# Nanobody design against the regulatory protein RecX

Target, RecX from Bacillota (possibly a single domain of it): MKKNRLASSPMDAALDYLSDRARTVREVEEKLDSLNYGEYEVNQVISRLIELKYLDDEKYAADFITTRLATKPISRKKLWTQLYAHKLSKDVINAALEAVTPETEQENALTVAKKFNAQFASLEEHERKQRVTRRLMGRGFGYDAAKCALETIYNNADDVDFSYADDDDGE

Starting nanobody (both chains are numbered sequentially, with no antibody scheme): QVQLQESGGGLVQAGGSLRLSCAVSGILSSIDFVYWYRQAPGKQRELVAIIANNGEPLYADSAKGRFTISRDNTKNTVYLQMDNLKPEDTAVYYCNANRKLSAYWGQGTQVTVSS

Structure prediction before any mutation:
């Protein structure tokens, strides 16, 4: 029964929810469930929205990655975590992240490392290198990318501990 | 950035027609969805119509049969043709556009339907 007048149907509610940003299939399902629409009605709305291309999880993941990388040097691991928080399937996420090449990861790690190196300029070089390493690992950069970044800045990454990471500051 | 500017509102007698325009700064063909919403004084904002990038429209029940949404990508403009207007259609009309993950809102245009 579709009688809620603020949203006179579950389709109207879904379209309103989509009006402020793109959403994943699961996000819309959860929104409609939270409004107490029945499972059958929700499934019908979702199927229709997918058919009409208002919902497209593969496109969502691709746009998400493109948008985040355009604004910040974010790690592949952080992208995975953020995409998962939007209730995408692991298969969709893993496929989309193939666009984040090891070269991109290395470039972003270096950018972040240079920023932290400058931020810690008052520290003695040995301590600064350790601090930068912990920040790179806390941002989720892979070992290979972090090591390449440290070798570029300091010429030597053999004397740091990659197993320890600082807490993520949210970017 | 996408910026939206509505126009075409005004005062009209019941039974009359108005055509609203939503001018989009940038390339409209890169916009996934454009929405028309309206808000009457003291009421919550309500959906009127949606048009997808491919031109496919969807209408709220209150708009079906009376309103037509369309887009002209060469003019970067989305239109809402409103026919057989009723006093209950009186509201500020807003366009809203989604591009990728972001949403953008216009400032609104007043439509007043006198009885």
């Amino acid at each position: 029964m579709k009688k809620n007048r603020l949203a006179s149907s579950p389709m109207d509610a879904a379209l309103d929810y989509l009006s402020d940003r793109a959403r994943t299939v699961r996000e819309v399902e959860e929104k409609l469930d939270s409004l107490n629409y029945g499972e059958y009605e929700v499934n019908q709305v979702i199927s229709r929205l997918i058919e009409l291309k208002y919902l497209d999880d593969e496109k969502y993941a691709a746009d998400f990655i493109t948008t985040r990388l355009a604004t910040k040097p974010i790690s592949r691991k952080k992208l995975w975590t953020q995409l998962y928080a939007h209730k995408l399937s692991k298969d969709v996420i893993n496929a989309a992240l193939e666009a984040v090449t090891p070269e991109t990861e290395q470039e972003n790690a270096l950018t972040v490392a240079k920023k932290f190196n400058a931020q810690f300029a008052s520290l003695e070089e040995h301590e600064r290198k350790q601090r930068v390493t912990r920040r790179l690992m806390g941002r989720g950069f892979g070992y290979d990318a972090a090591k390449c970044a440290l070798e570029t800045i300091y010429n030597n990454a053999d004397d740091v501990d990659f197993s320890y990471a600082d807490d993520d500051d949210g970017e | 950035q996408v910026q939206l500017q509505e126009s075409g509102g005004g005062l009209v007698q019941a039974g009359g027609s108005l055509r609203l325009s939503c001018a989009v700064s940038g390339i409209l063909s890169s916009i996934d969805f454009v929405y028309w919403y309206r808000q009457a004084p003291g009421k919550q904002r309500e959906l009127v119509a949606i048009i997808a990038n491919n031109g496919e429209p969807l209408y709220a029940d209150s708009a079906k049969g009376r309103f037509t949404i369309s887009r002209d990508n060469t003019k970067n403009t989305v239109y809402l043709q409103m026919d057989n207007l009723k006093p209950e259609d009186t509201a500020v009309y807003y366009c809203n556009a989604n591009r990728k993950l972001s949403a953008y809102w216009g400032q609104g245009t007043q439509v007043t339907v006198s009885s």

All structures and binding effects here are model predictions, and experiments might show something different.

## CDR3 beside the target's Ser19 and Phe64

Trial 1 is N96D, and this variant is predicted to bind the target less well than the starting design. The binder's Asn96, in CDR3, forms a hydrogen bond to the backbone of the target's Ser19. With aspartate there, the model cannot place the binder with confidence. Aspartate is nearly the same shape as asparagine but swaps a hydrogen-bond donor for a negative charge, which may be unwelcome near the target's Asp16 and Asp20. The starting sequence remains the working design.

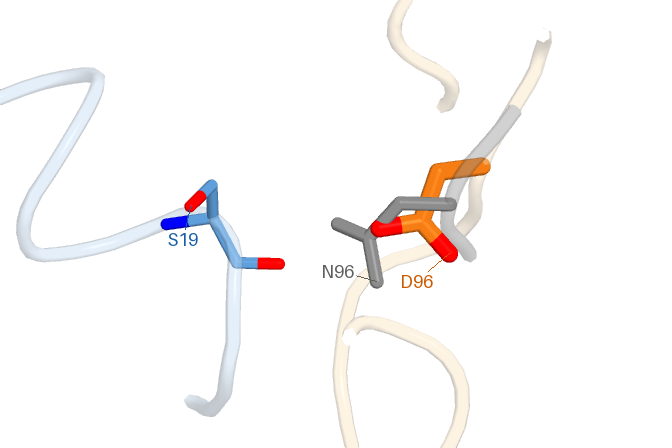
N96D beside the target's Ser19, with the old side chain in gray, the new one in orange and target residues in blue. Here and below, any dashes link polar atoms that lie close in one sampled model; some don't hold up in repeat predictions, and the text doesn't count them.

Trial 2 is L101I, and carrying it, the nanobody is expected to be a weaker binder than the working design. The binder's Leu101, also in CDR3, rests against Tyr60 and Phe64 on a target helix, whereas the isoleucine variant has no reliable binding mode. Both side chains are hydrophobic and equal in size, so shape is the likely issue: isoleucine branches next to the backbone and may reach those rings less easily. Leu101 stays.

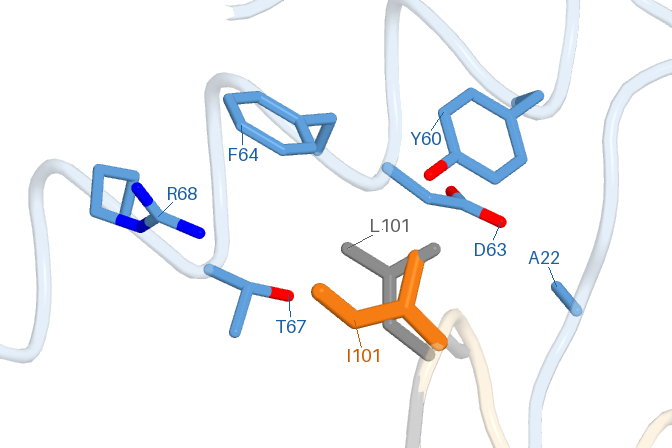
L101I with the target's Tyr60, Asp63, Phe64 and Thr67.

## CDR2 at the target's Tyr54, with CDR1 and CDR3

Trial 3 is E56S+N98Q, which, per the model, probably enhances recognition of the target. In the binder's CDR2, Glu56 lies against the target's Leu52, while the new Ser56 makes a backbone hydrogen bond with the target's Tyr54. In CDR3, Asn98 gives up a hydrogen bond to the backbone of the target's Leu18, and the longer Gln98 reaches the target's Arg21 and Ala22. The binder's Asn96 also loses its bond to Ser19, so that bond appears dispensable.

Serine may help by removing a charge from beside a hydrophobic patch, and glutamine by covering more of the target's loop, but their effects cannot be separated. Both enter the working design.

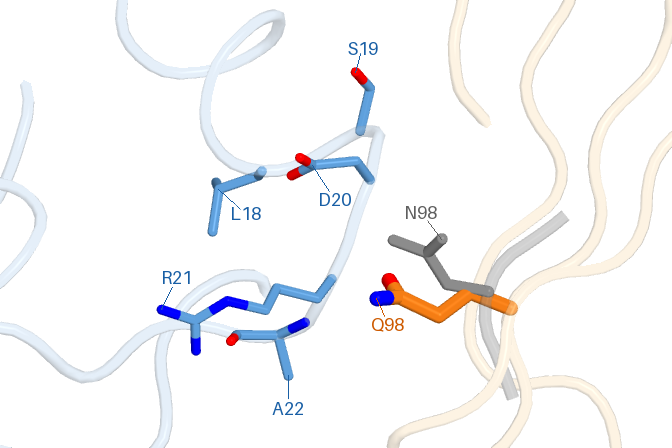
N98Q beside the target's stretch from Leu18 to Ala22.

Trial 4 is F33I+I51T+L101W, and this variant's interface is predicted to be stronger than the working design's. The binder's residue 33, in CDR1, contacts the target's Tyr54 as either phenylalanine or isoleucine, and residue 51, in CDR2, only grazes that tyrosine before and after. The clearest change is at 101, where tryptophan keeps the target's Tyr60 and Phe64 and extends to Asp63 and Thr67.

Elsewhere, the binder's Tyr35 shifts from lying against the target's Leu18 to lying against Leu15, and gains hydrogen bonds to the backbones of Leu15 and Ser19. The binder's Asp32 and Asp61 are no longer close to the like charges of the target's Asp63 and Asp12, respectively. Broader coverage by the ring is a plausible contributor, though this trial isolates no single substitution. All three are carried forward.

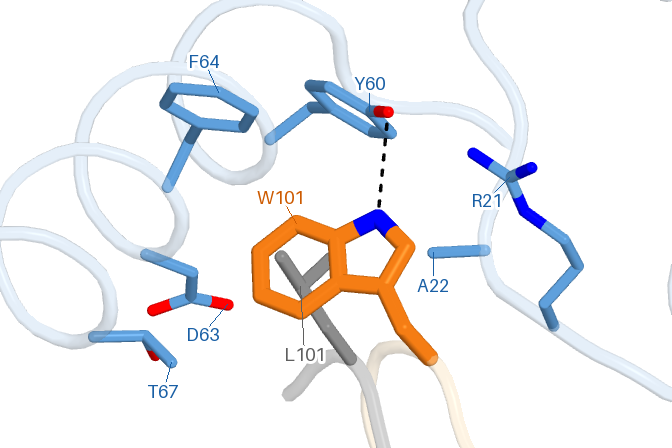
L101W with the target's Tyr60, Asp63, Phe64 and Thr67.

Trial 5 is T51P+L58F, and with this pair the nanobody is expected to bind far more weakly than the working design. The binder's Thr51 has little contact with the target, but its Leu58 sits against a hydrophobic patch formed by the target's Leu15, Leu52 and Tyr54. The variant yields no trustworthy complex. Proline removes a backbone hydrogen-bond donor and could distort the strand at the start of CDR2, while phenylalanine could be too bulky for the patch. Either may be responsible, and neither is kept.

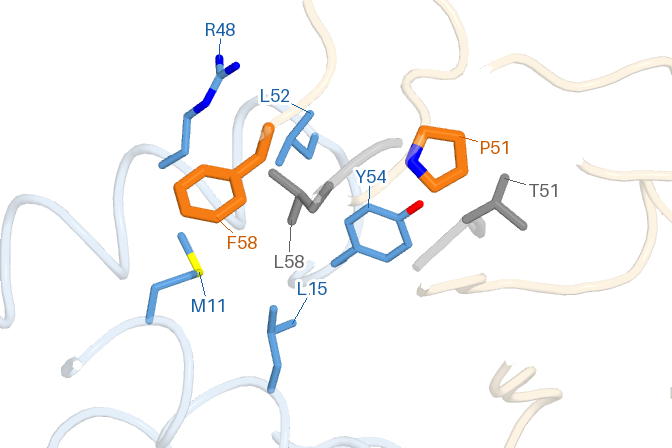
T51P+L58F near the target's Leu15, Leu52 and Tyr54.

## CDR3 positions 96 and 101

Trial 6 is W101G, which the model suggests greatly impairs recognition of the target. The binder's Trp101 spans the target's Tyr60, Asp63, Phe64 and Thr67, and with glycine the binder's placement becomes uncertain. Glycine has no side chain to cover that helix face and also makes the loop more flexible. Since it is the only substitution, the result points to residue 101 as a major anchor. Trp101 is retained.

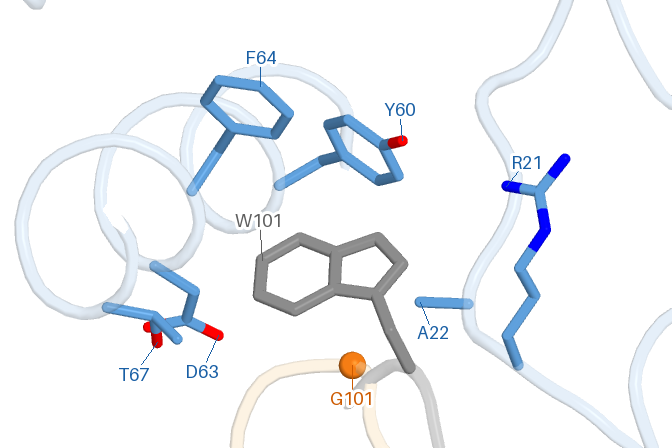
W101G with the target's Tyr60, Asp63, Phe64 and Thr67.

Trial 7 is N96K, and for this variant the predicted binding is much worse than the working design's. The binder's Asn96 now makes only glancing contact with the target's Ser19, yet lysine leaves the model without a dependable complex. The loss of so faint a contact does not explain the result. Because aspartate also fares poorly here, a reasonable inference is that the site tolerates charge of either sign badly, with lysine's length a possible further burden. Asn96 stays.

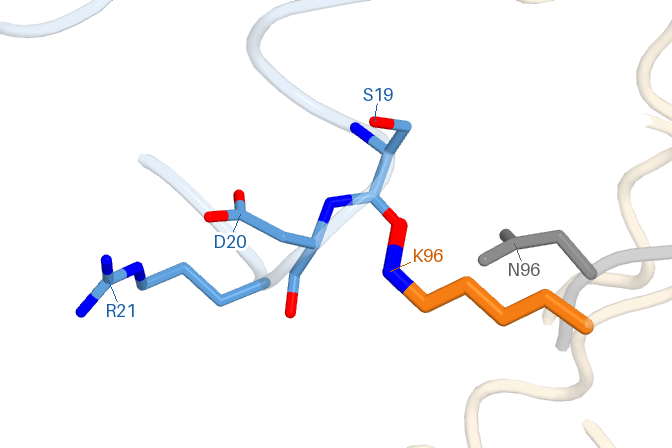
N96K beside the target's Ser19, Asp20 and Arg21.

Trial 8 is W101F, and carrying it, the nanobody is predicted to be a stronger binder than the working design. The binder's Phe101 keeps tryptophan's contacts with the target's Tyr60, Asp63, Phe64 and Thr67 and adds Ala22. The binder's Asn96 regains its hydrogen bond to the target's Ser19 backbone, although the binder's Asp32 again comes close to the target's Asp63.

The smaller ring probably settles more snugly between the helix and the loop bearing Ala22. This site seems to reward an aromatic side chain of the appropriate size more than sheer bulk. Phe101 joins the working design.

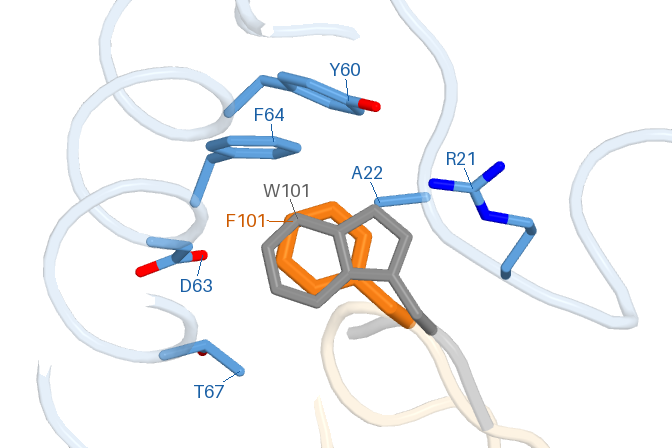
W101F with the target's Ala22, Tyr60, Asp63, Phe64 and Thr67.

## Position 101 and the surrounding loops

Trial 9 is S56D+K100Y+F101G, which, according to the model, probably harms recognition severely. In the working design, the binder's Ser56 has its backbone hydrogen bond with the target's Tyr54. The binder's Lys100 lies against the target's Asp63 and is hydrogen-bonded, backbone to backbone, with Ala22. No convincing arrangement emerges for the variant.

Losing the ring at 101 could be enough, given trial 6. However, the variant also removes a positive charge beside Asp63 and returns an acid to position 56, and the costs cannot be apportioned. The working design is unchanged.

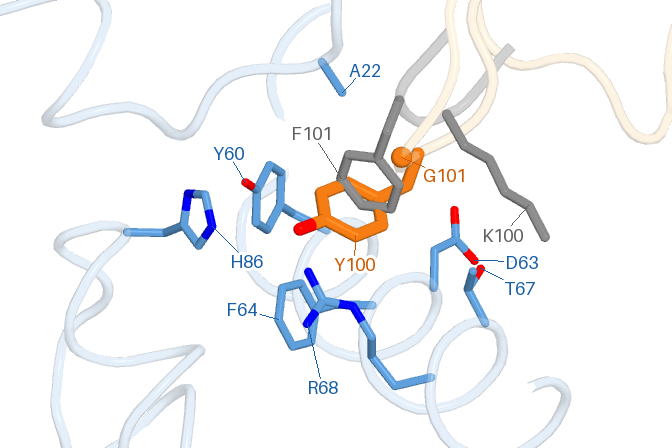
K100Y+F101G with the target's Ala22, Tyr60, Asp63, Phe64 and Thr67.

Trial 10 is A52G+F101L+S102P, and this variant is computed to bind far worse than the working design. The binder's Ala52 both touches the target's Tyr54 and makes a backbone hydrogen bond with it, while the binder's Ser102 just brushes the target's Asp20 and Arg21. The model is unsure how the variant would sit.

Glycine removes a methyl group next to Tyr54, leucine probably covers less of the helix than phenylalanine, and proline constrains the backbone right beside that anchor. Leucine supports a complex in the starting design, so it need not be the sole cause. None is adopted.

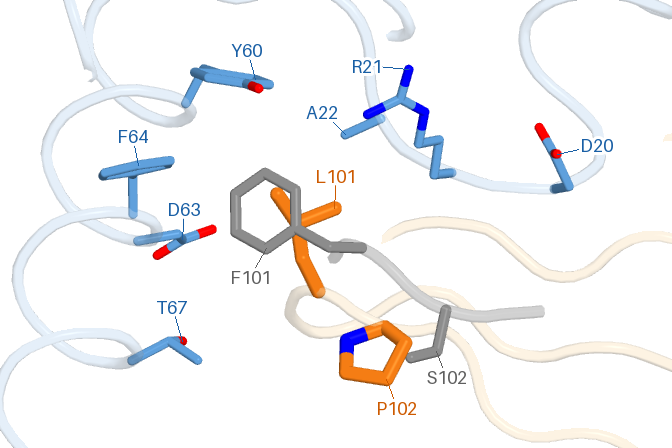
F101L+S102P near the target's Asp20, Arg21, Ala22, Tyr60 and Phe64.

Trial 11 is I33F+Q98A+F101L, and with these the nanobody is expected to be a much weaker binder than the working design. Beforehand, the binder's Ile33 contacts the target's Tyr54, its Gln98 lies along the target's Arg21, and its Phe101 bridges Ala22 and the helix. Afterwards, no binding mode can be assigned with confidence. Trimming both 98 and 101 may loosen CDR3's hold, but the trial says little about any substitution individually. The set is discarded.

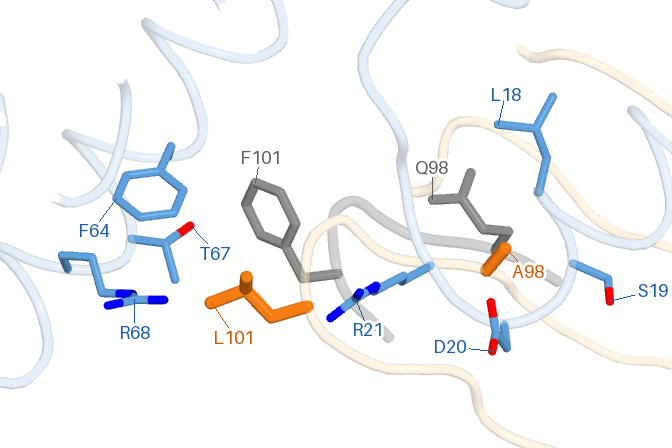
Q98A+F101L near the target's Arg21, Phe64 and Thr67.

Trial 12 is L58Y+F101G, which the model predicts sharply reduces recognition of the target. Here a complex can still be modelled. The binder's Tyr58 keeps the target's Leu15 and Tyr54 but trades Leu52 for Met11. Gly101 has a backbone hydrogen bond with the target's Ala22 and none of phenylalanine's contacts with the helix.

The binder's Gln98 gains a hydrogen bond to the target's Ser19 backbone, while the binder's Tyr35 loses its contacts with Leu15 and its bond to the Ser19 backbone. The new polar contacts apparently cannot make up for these losses, of which the uncovered helix face is a likely major part. Leu58 and Phe101 remain.

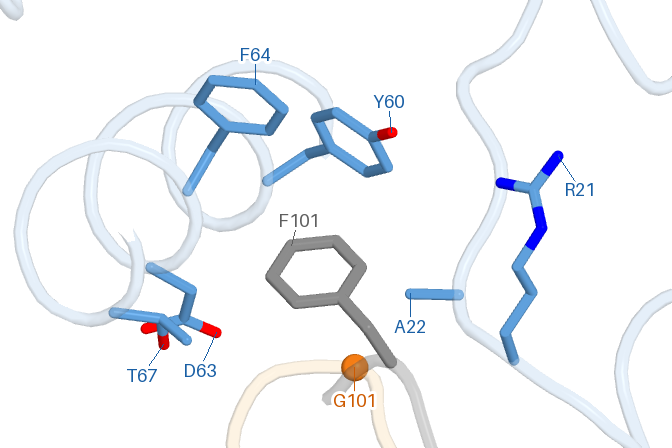
F101G with the target's Ala22, Tyr60, Asp63, Phe64 and Thr67.

## CDR3 at the target's Asp20

Trial 13 is A103Y, and this variant's interface is predicted to be weaker than the working design's. The binder's Ala103 simply rests against the target's Asp20. Tyrosine spreads over the target's Ser19, Asp20 and Arg21 and forms hydrogen bonds to the backbones of Leu18, Arg21 and Ala22.

That looks attractive locally, but the binder's Tyr35 slips from the target's Leu15 toward Leu18 and loses its bonds to the Leu15 and Ser19 backbones. The binder's Asp61 also approaches the like-charged Asp12 of the target. The large ring may nudge the whole nanobody into a poorer position, which shows why added contacts need weighing against changes elsewhere. Ala103 stays.

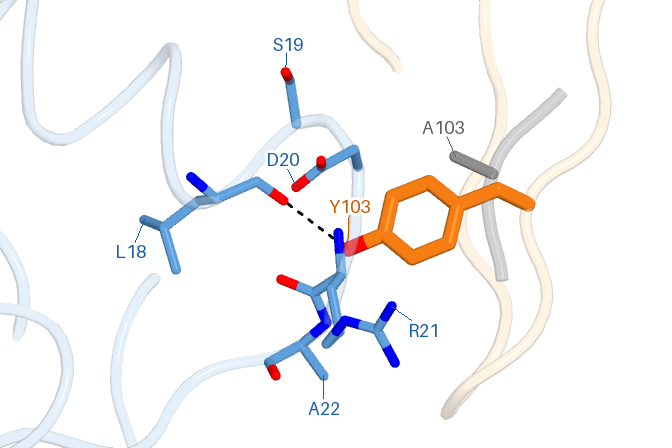
A103Y beside the target's stretch from Leu18 to Ala22.

## CDR1 at the target's Tyr54 and Lys59

Trial 14 is D32E+I33V, and carrying it, the nanobody is expected to bind much more weakly than the working design. The binder's Asp32 forms a salt bridge with the target's Lys59 while sitting near the target's Asp63, and its Ile33 touches Tyr54. The variant cannot be placed reliably. Glutamate preserves the charge, but its extra length could misalign the bridge or bring it closer to Asp63, and valine offers Tyr54 less surface. These explanations cannot be told apart, and both substitutions are dropped.

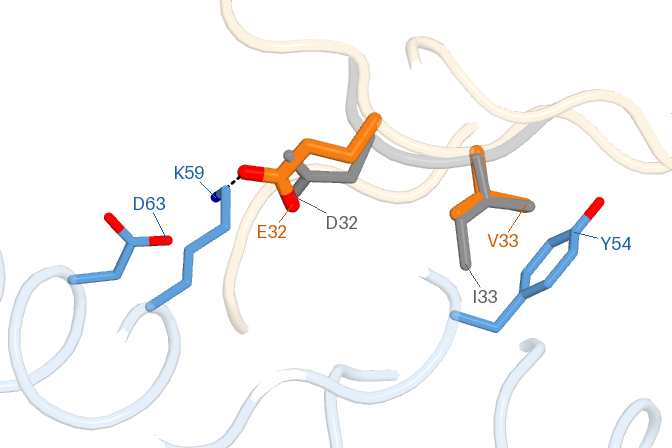
D32E+I33V with the target's Tyr54, Lys59 and Asp63.

Trial 15 is I33F, which, per the model, probably improves recognition of the target. Both side chains contact the target's Tyr54. The binder's Tyr35 loses its packing against the target's Leu15 and a hydrogen bond to the Leu18 backbone, and the binder's Ala52 loses its backbone bond with Tyr54.

The contacts alone do not account for the gain, though an aromatic ring may simply fit better against tyrosine. The result suggests that trial 4 gains despite F33I, and that trial 11's decline involves its CDR3 substitutions. Phe33, the starting residue, returns to the working design.

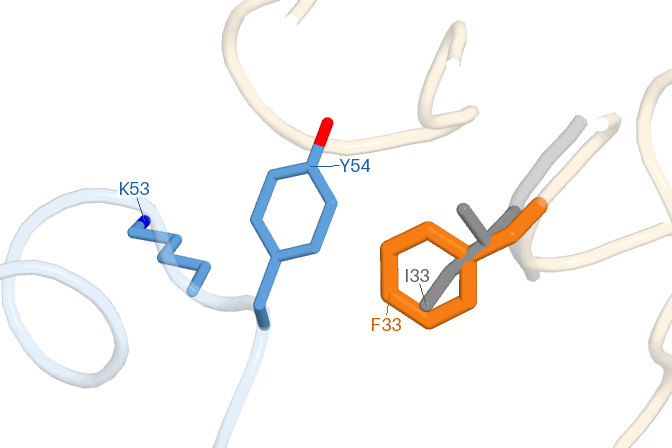
I33F beside the target's Lys53 and Tyr54.

## The interface as a whole

The best design overall comes from trial 15 and differs from the start by I51T+E56S+N98Q+L101F. It is predicted to bind far better than the starting nanobody, with a confidently modelled interface.

Final sequence: QVQLQESGGGLVQAGGSLRLSCAVSGILSSIDFVYWYRQAPGKQRELVAITANNGSPLYADSAKGRFTISRDNTKNTVYLQMDNLKPEDTAVYYCNAQRKFSAYWGQGTQVTVSS

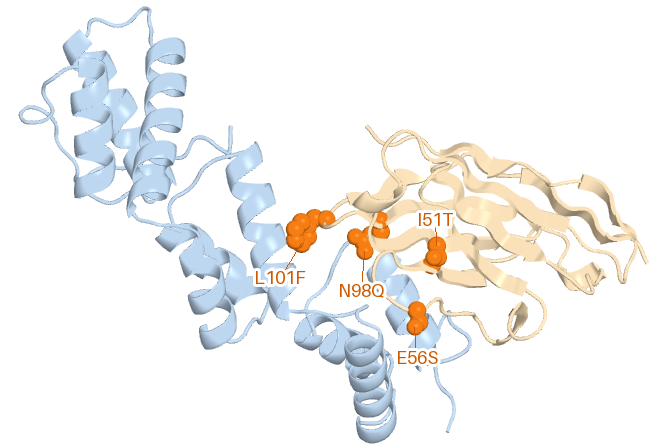
The whole final complex, with the target in pale blue, the binder in pale orange and the side chains that differ from the start as orange spheres.

The predictions favor an aromatic anchor at binder position 101, covering the target's Ala22, Tyr60, Asp63, Phe64 and Thr67. Phenylalanine does better than tryptophan, while glycine is very costly and isoleucine falls short of leucine. The target's hydrophobic patch of Leu15, Leu52 and Tyr54 is met by the binder's Phe33, Leu47, Ile50, Ala52 and Leu58, with phenylalanine preferred to isoleucine at 33.

Polar residues complete the modelled interface. The binder's Tyr35 hydrogen-bonds to the target's Leu15 backbone and its Tyr37 to Asp16 and Ser19, while the binder's Asp32 and Lys100 form salt bridges with the target's Lys59 and Asp63, respectively. Ser56 and Gln98 are favored as a pair, and Thr51 has no demonstrated benefit of its own.

The predictions argue for keeping the binder's position 96 uncharged and position 103 small. With less certainty, since these appear only in combinations, they also argue against aromatic rings at 58, proline at 51 or 102, and lengthening Asp32.